# Designing a nanobody against Campylobacter dihydroneopterin aldolase

The target is dihydroneopterin aldolase from Campylobacter: MQEFKLKIKDLEFETIIGILDFEREKKQRIVLNAEFLYEFSEEILDYRLLREFLLQAFDKNFDTLENALVYFQEHIPKNFKNITYFHIELSKTQIFKDCLVSVSLEYKR

The starting nanobody, numbered sequentially rather than by an antibody scheme: QLQLVESGGGLVQAGGSMRLSCAASRNIAGFQVGWHRQAPGKQRELVAKILLDVINYADSVKGRFTISRDNTKNTVYLQMNSLKVEDTAVYYCAAYDFEDARLYWGQGTQVTVSS

A model of the two together, with the target as the first chain:
Amino acid sequence: MQEFKLKIKDLEFETIIGILDFEREKKQRIVLNAEFLYEFSEEILDYRLLREFLLQAFDKNFDTLENALVYFQEHIPKNFKNITYFHIELSKTQIFKDCLVSVSLEYKR
Amino acid sequence: QLQLVESGGGLVQAGGSMRLSCAASRNIAGFQVGWHRQAPGKQRELVAKILLDVINYADSVKGRFTISRDNTKNTVYLQMNSLKVEDTAVYYCAAYDFEDARLYWGQGTQVTVSS
């Protein structure tokens, strides 16, 4: 079995996310960092499709970073069957002046 | 090359229902597909889009419209319920092919909602 690692580094986008009043009213910048292990097979892991799948999910305006990560835990394996592992980290870059806040999730098949 | 052909439009009374279909000339399972609409004098706006199992709707149609697809028929649907006069527009099917990096449009189908 041949496994490869795909990394998506510093994917930036804006979305409604968070439970604070201003977070529900104004989009904020999120940075996504991910790595995926996948089995090499006749079916290629298309990173363009994967990237857009991740981005389009945030049009749901998740309530929390955790909710977004749980959504990915459920939906990525359903849509990308050759992925055997992933780690996704979501960072709020604008909530504090002096630090970034990040939450991450690890999935193993 | 991908061709998209919409059908199912027409005249319907307010409060009624209508189903639009978009037939693709080949497999679109990995495409981002959606419905857009353009009312007279207005800009084209997104109504609904689907990529794999991720579905998004414009706020104005949430709860009334449902996008779906049948990959065995290469067809995308828009079920429109509780139609309002303001839903009157030409509805366009669109599909984005990540391999070609090309956006394809259908010719549009007129939906007219009468009071």
């Amino acid at each position: 079995m041949q496994e490869f690692k795909l990394k998506i580094k510093d994917l930036e986008f804006e979305t409604i996310i968070g439970i604070l009043d201003f977070e529900r009213e104004k989009k904020q910048r999120i940075v996504l960092n991910a790595e995926f292990l996948y089995e090499f097979s006749e079916e290629i892991l298309d990173y363009r499709l994967l990237r857009e799948f991740l981005l389009q999910a945030f049009d749901k305006n998740f309530d929390t970073l955790e909710n977004a990560l749980v959504y990915f835990q459920e939906h990525i394996p359903k849509n990308f069957k050759n992925i055997t592992y992933f780690h996704i980290e979501l960072s709020k870059t604008q909530i504090f002046k002096d630090c970034l806040v990040s939450v991450s999730l690890e999935y193993k098949r | 090359q991908l061709q998209l052909v919409e059908s199912g439009g027409g005249l319907v009374q307010a409060g009624g229902s209508m189903r639009l279909s978009c037939a693709a000339s080949r497999n679109i399972a990995g495409f981002q597909v959606g419905w857009h609409r353009q009312a007279p004098g207005k800009q084209r706006e997104l109504v609904a889009k689907i990529l794999l199992d991720v579905i998004n709707y414009a706020d104005s149609v949430k709860g009334r419209f449902t996008i779906s697809r049948d990959n065995t028929k290469n067809t995308v649907y828009l079920q429109m319920n509780s139609l309002k006069v303001e839903d009157t527009a030409v509805y366009y099917c669109a599909a984005y092919d990540f391999e070609d990096a090309r956006l394809y449009w259908g010719q549009g189908t007129q939906v007219t909602v009468s009071s």

Every structure and every effect on binding described here is a computer prediction, and none has been measured.

1. Evaluate Q32L with K49N: better binder, worse binder, or equivalent? In the starting design, binder Q32 in CDR1 hydrogen-bonds to target Q56, while K49 in CDR2 rests against Q56 and forms a salt bridge with target D59.

Prediction: Worse binder. The variant cannot be placed reliably on the target. Losing those polar contacts is a plausible cause, though neither replacement can be singled out. The starting design remains the template, the best design so far, on which the next variant is built.

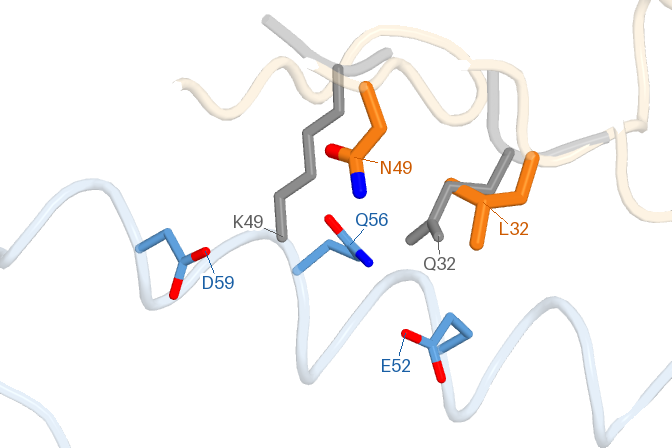
Q32L and K49N, with old side chains in gray, new ones in orange, and target E52, Q56 and D59 in blue. Here and below, any dashes link polar atoms that lie close in one sampled model; the text follows the consensus of the predictions, so the two can differ.

2. Judge the I55E variant: does binding to the target drop? Binder I55, in CDR2, only grazes target K60.

Prediction: No, it holds about steady. Glutamate also just brushes K60, so the opposite charges apparently form no useful pair in this setting. The template keeps I55.

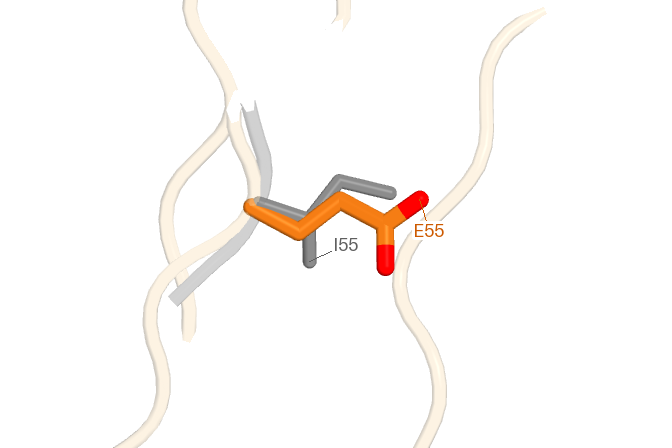
I55E, with no target residue near enough to be drawn.

3. Suppose I order the F98G variant: should it bind better or worse than the template? Binder F98, in CDR3, lies against target R48, L49 and E52 and makes a backbone hydrogen bond to R48.

Prediction: Worse; binding drops. No dependable bound arrangement emerges. Glycine removes the aromatic ring and makes the backbone more flexible, and either change could weaken the loop's hold on this helix. F98 stays.

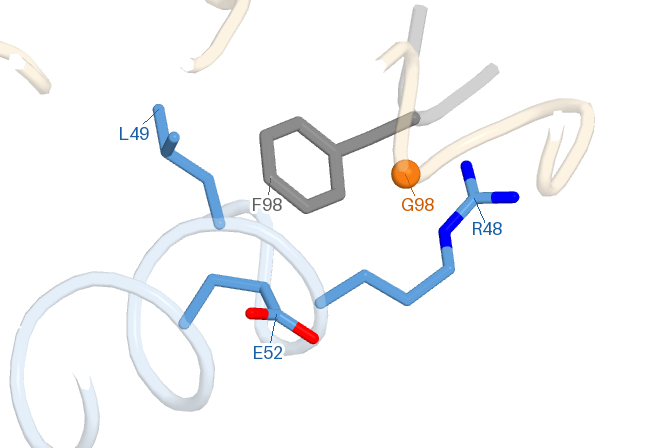
F98G beside target R48, L49 and E52.

4. Evaluate V54L: better binder, worse binder, or equivalent? Binder V54, in CDR2, sits against target F53, Q56 and Y71, with a backbone hydrogen bond to Q56.

Prediction: Better binder. Leucine keeps contact with F53 and Q56 and reaches target A57 and K60. The Y71 contact and the backbone bond drop away, as does a hydrogen bond from binder N56 to target Q56. The longer nonpolar side chain probably fills the space along the helix well enough to outweigh these losses. V54L enters the template.

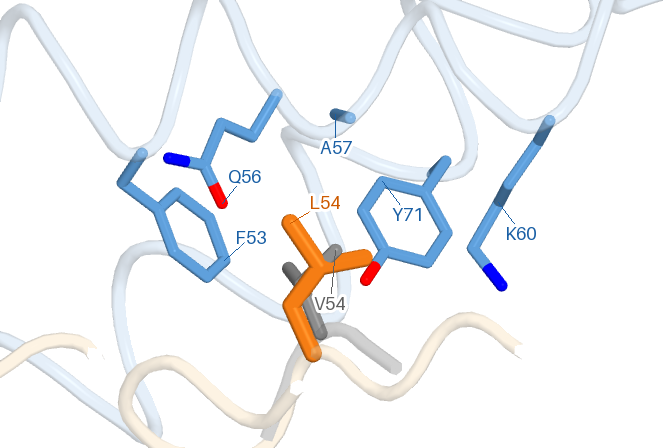
V54L among target F53, Q56, A57, K60 and Y71.

5. Judge the F98K variant: does binding drop? In the current template, the ring of binder F98 leans on target R48, L49 and E52.

Prediction: Yes, it drops. Lysine forms a salt bridge with target D46 and a backbone hydrogen bond to R48, and it still touches R48 and L49, but no longer E52. Binder I55 also gains a backbone hydrogen bond to target K60. The new polar contacts seem a poor trade for the broad ring, perhaps because water competes for them. The template is unchanged.

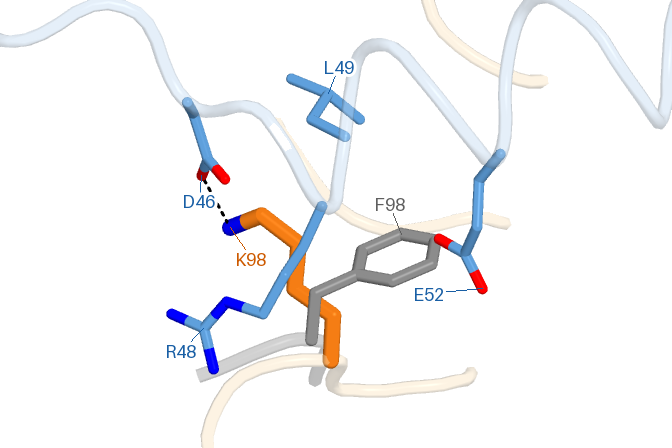
F98K with target D46, R48, L49 and E52.

6. If I order D53E, should I expect better or worse binding than the template gives? Binder D53, in CDR2, hydrogen-bonds to target H75 and N79 and also has a backbone bond to N79.

Prediction: Much worse; binding drops sharply. Glutamate hydrogen-bonds to target Y71, H75 and N79 and presses against H75, though the backbone bond is gone. Binder L51 and L54 gain contact with target Q56 and Y71, respectively. These contacts do not explain so large a loss, but the longer side chain may strain a closely fitted loop. D53 is kept.

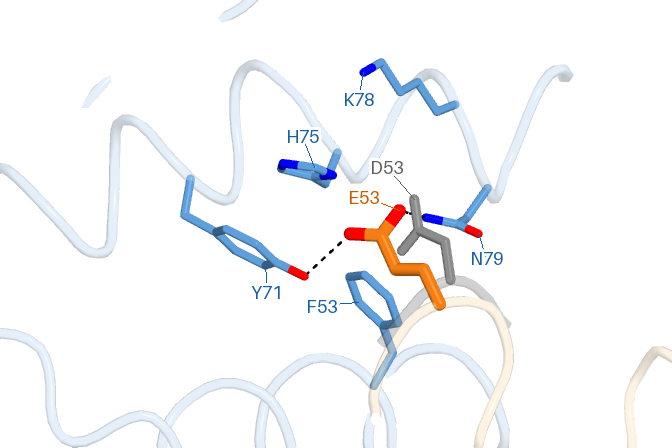
D53E with target F53, Y71, H75, K78 and N79.

7. Evaluate Q32N with N56T: better binder, worse binder, or equivalent? Binder Q32 hydrogen-bonds to target Q56, while binder N56, in CDR2, now only skims target Q56, D59 and K60.

Prediction: Better binder. N32 preserves the hydrogen bond, and T56 settles against D59. A shorter amide may make the same bond with less loss of freedom, and branched threonine may fit the helix surface more closely. Their separate shares are unknown, and both join the template.

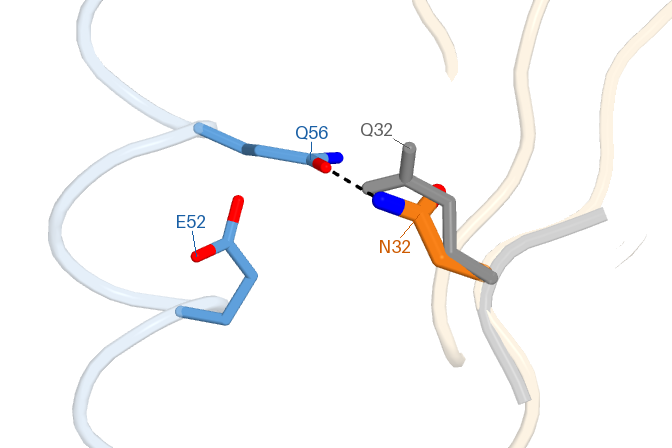
Q32N near target E52 and Q56.

8. Judge the G30W variant: does binding drop? Binder G30, in CDR1, makes only glancing contact with target L49.

Prediction: No, it stays about level. Tryptophan lies against L49, yet the added contact brings no clear benefit. This suggests a position at the rim, with room for bulk but little need of it. The template retains glycine.

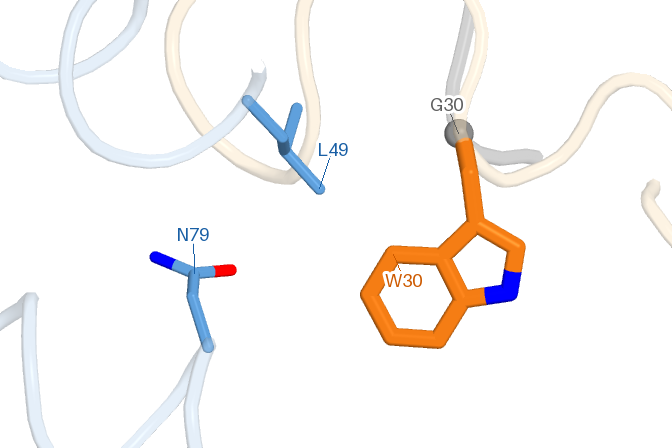
G30W with target L49 and N79.

9. What if I order G30W together with A101G: better or worse than the template? Binder G30 just brushes target L49, and A101, in CDR3, has no consistent contact with the target.

Prediction: Neither, it's about the same. W30 again rests on L49, and G101 finds no steady partner. Since G30W alone is also neutral, the methyl group at 101 seems to matter little. Neither replacement is carried forward.

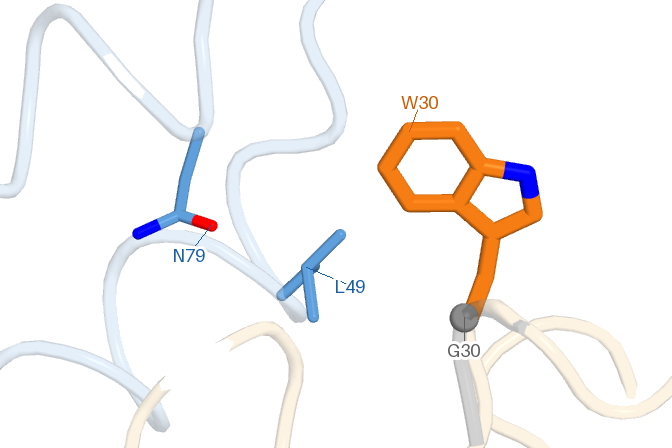
G30W in the paired variant, with target L49 and N79.

10. Evaluate I55E on the template that now carries N32, L54 and T56: better binder, worse binder, or equivalent? Binder I55 still scarcely reaches target K60.

Prediction: Better binder. E55 makes a backbone hydrogen bond to K60, and binder K49 gains a hydrogen bond to target Q56. No salt bridge to K60 appears, so the benefit may come from how the loop sits. The same replacement is neutral in variant 2, which suggests that it depends on the changes adopted since. I55E joins the template.

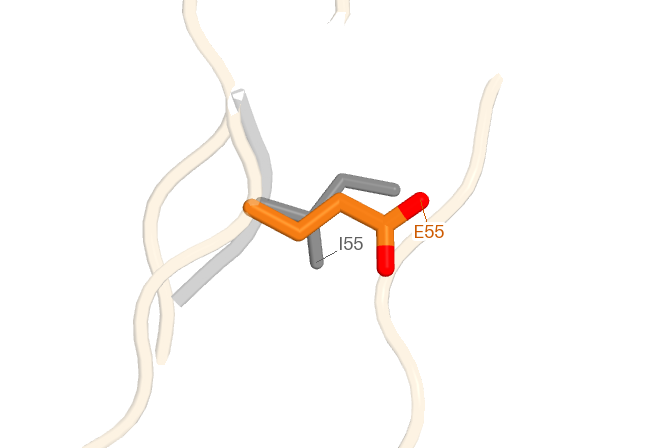
I55E, with no target residue within drawing distance.

11. Judge the L54V variant, which restores the starting residue: does binding drop? Binder L54 now nestles among target F53, Q56, A57, K60 and Y71.

Prediction: Yes, it drops steeply. Valine keeps the other contacts but falls short of K60, and binder K49 loses its hydrogen bond to Q56. A close approach of like charges, binder E99 and target D46, also disappears without rescuing the variant. Together with variant 4, this suggests that leucine's extra reach helps seat CDR2. L54 stays.

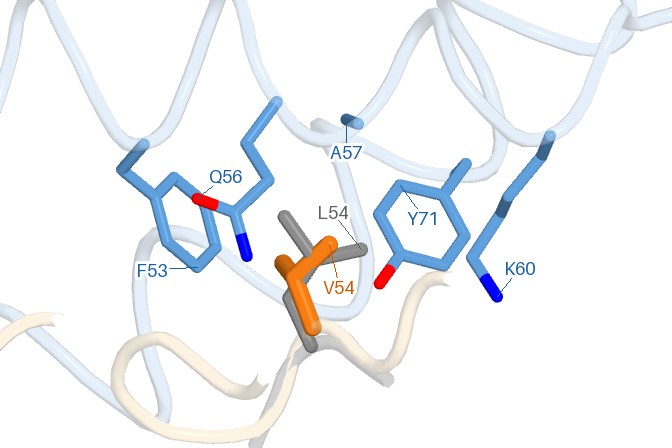
L54V among target F53, Q56, A57, K60 and Y71.

12. Suppose I order L54M with F98M: should it bind better or worse? Binder L54 touches target F53, Q56, A57, K60 and Y71. Binder F98 covers target R48, L49 and E52, with a backbone hydrogen bond to R48.

Prediction: Worse; binding drops. Each methionine touches the same residues as its predecessor, but the backbone bond to R48 is lost, along with the hydrogen bond from binder K49 to target Q56. Flexible methionine may fit less firmly than leucine or an aromatic ring, although either position could be responsible. Neither replacement is kept.

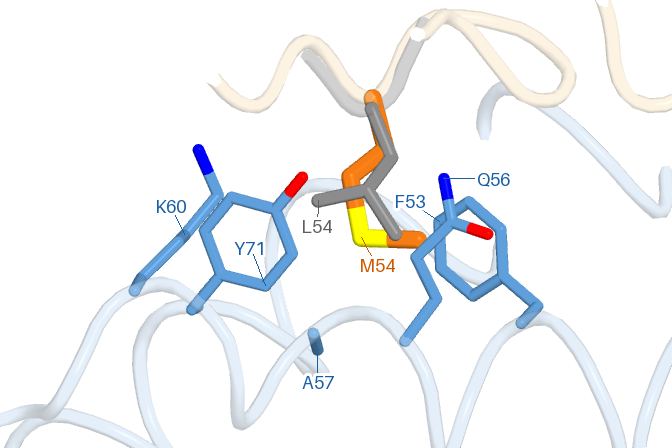
L54M with target F53, Q56, A57, K60 and Y71.

13. Evaluate L52V with E99Q: better binder, worse binder, or equivalent? Binder L52, in CDR2, tucks against target L49, F53, N79 and F80. Binder E99, in CDR3, forms a salt bridge with target R48 while lying near the negatively charged target D46.

Prediction: Much worse binder. V52 loses the F80 contact, and Q99 only grazes D46 and R48. The hydrogen bonds from binder K49 to target Q56 and from binder E55 to target K60 also vanish. Shallower packing, the missing salt bridge, or both may outweigh any relief from charge repulsion. The template stands.

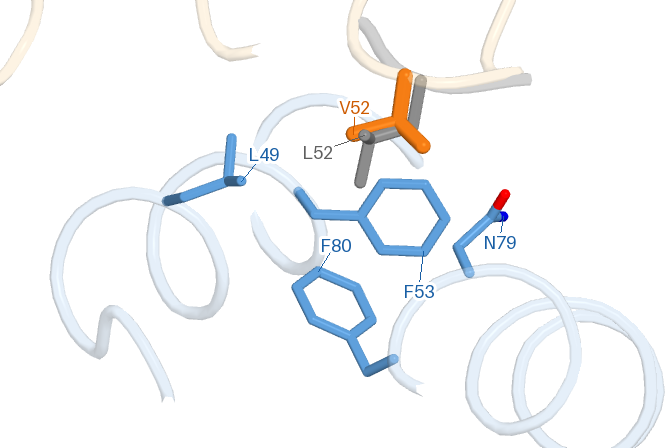
L52V with target L49, F53, N79 and F80.

14. Judge the N32Y variant: does binding drop? Binder N32 hydrogen-bonds to target Q56.

Prediction: Yes, by a wide margin. Tyrosine loses the bond and hardly touches Q56. Both glutamine and asparagine make that bond, so the position probably suits an amide, whereas the rigid ring may hold its hydroxyl out of place. N32 is retained.

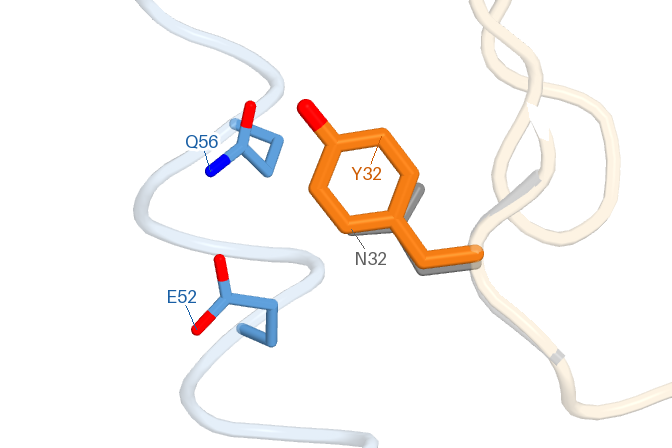
N32Y near target E52 and Q56.

15. If I order L51K, should it bind better or worse than the template? Binder L51, in CDR2, lies along target L49, E52, F53 and Q56.

Prediction: Far worse; binding falls heavily. The variant has no trustworthy placement on the target, so its contacts cannot be read. Although E52 offers an opposite charge nearby, burying lysine against nonpolar L49 and F53 likely costs more than any pairing could return. The template keeps L51.

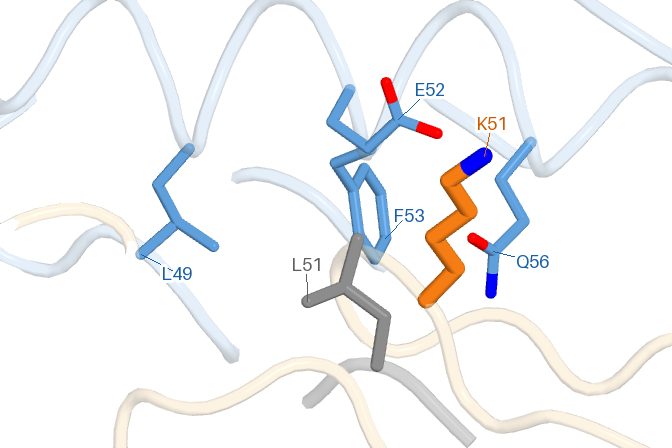
L51K laid onto the template's pose, with target L49, E52, F53 and Q56.

16. Evaluate L52T: better binder, worse binder, or equivalent? Binder L52 fits against target L49, F53, N79 and F80.

Prediction: Much worse binder. Threonine still touches L49 and N79 and adds a hydrogen bond to N79, but it loses F53 and F80. A polar bond apparently cannot make up for nonpolar contact with those rings, which agrees with the shortened reach of valine in variant 13. L52 stays.

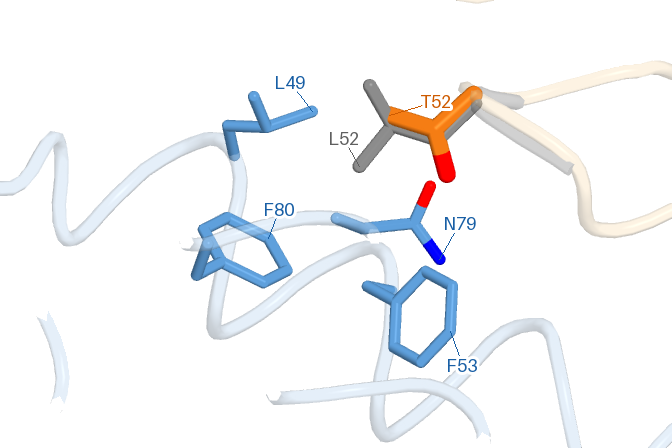
L52T among target L49, F53, N79 and F80.

17. Judge K49Y with L54F: does binding drop? Binder K49 rests against target Q56 and hydrogen-bonds to it, while L54 contacts target F53, Q56, A57, K60 and Y71.

Prediction: Yes, it drops greatly. The modelled complex is too uncertain to show new contacts. Tyrosine may disrupt the bond to Q56, and phenylalanine may overfill leucine's space, but their effects cannot be separated. Neither enters the template.

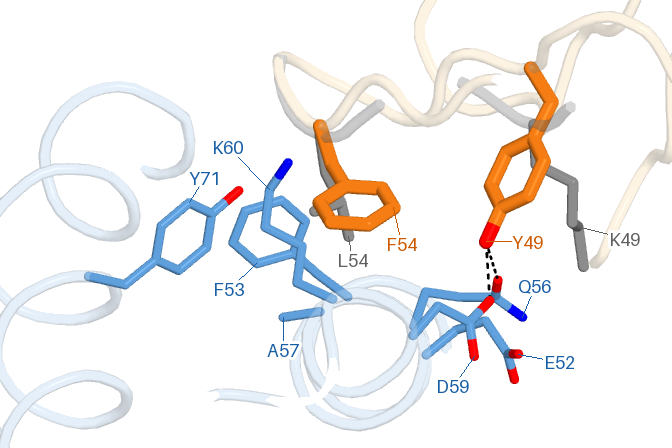
K49Y and L54F with target E52, F53, Q56, A57, D59, K60 and Y71.

The best design overall carries Q32N, V54L, I55E and N56T. Its interface is modelled with confidence, and it is predicted to bind far better than the starting nanobody.

Its sequence: QLQLVESGGGLVQAGGSMRLSCAASRNIAGFNVGWHRQAPGKQRELVAKILLDLETYADSVKGRFTISRDNTKNTVYLQMNSLKVEDTAVYYCAAYDFEDARLYWGQGTQVTVSS

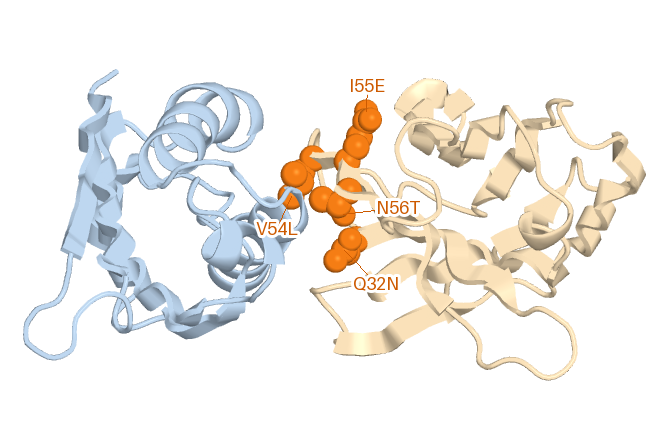
The whole final complex, with the target in pale blue, the binder in pale orange, and side chains that differ from the start as orange spheres.

What does this target want from a binder?

The predictions favor a CDR2 that lays leucines against the target's helices around F53. Binder L51 covers target L49 and F53, L52 reaches target F80, and L54 spans from target Y71 to K60. Size appears to matter alongside nonpolar character, since leucine outperforms valine at 54 whichever way the exchange is made.

Around this core, they favor closely fitted polar residues. Binder N32 and K49 hydrogen-bond to target Q56, and the short acid D53 engages target H75 and N79. Binder T56, adopted together with N32, rests on target D59, while E55 helps only in the later template. In CDR3, aromatic F98 covers target R48, L49 and E52. Binder E99 pairs with R48, although its own contribution is never isolated.

The predictions argue against lysine at binder position 51, a short polar residue at 52, a longer acid at 53, tyrosine at 32, and glycine or lysine at 98. Extra bulk at 30 is tolerated but earns nothing clear. On this surface, a new hydrogen bond or salt bridge is not expected to repay the loss of a well-fitted nonpolar side chain.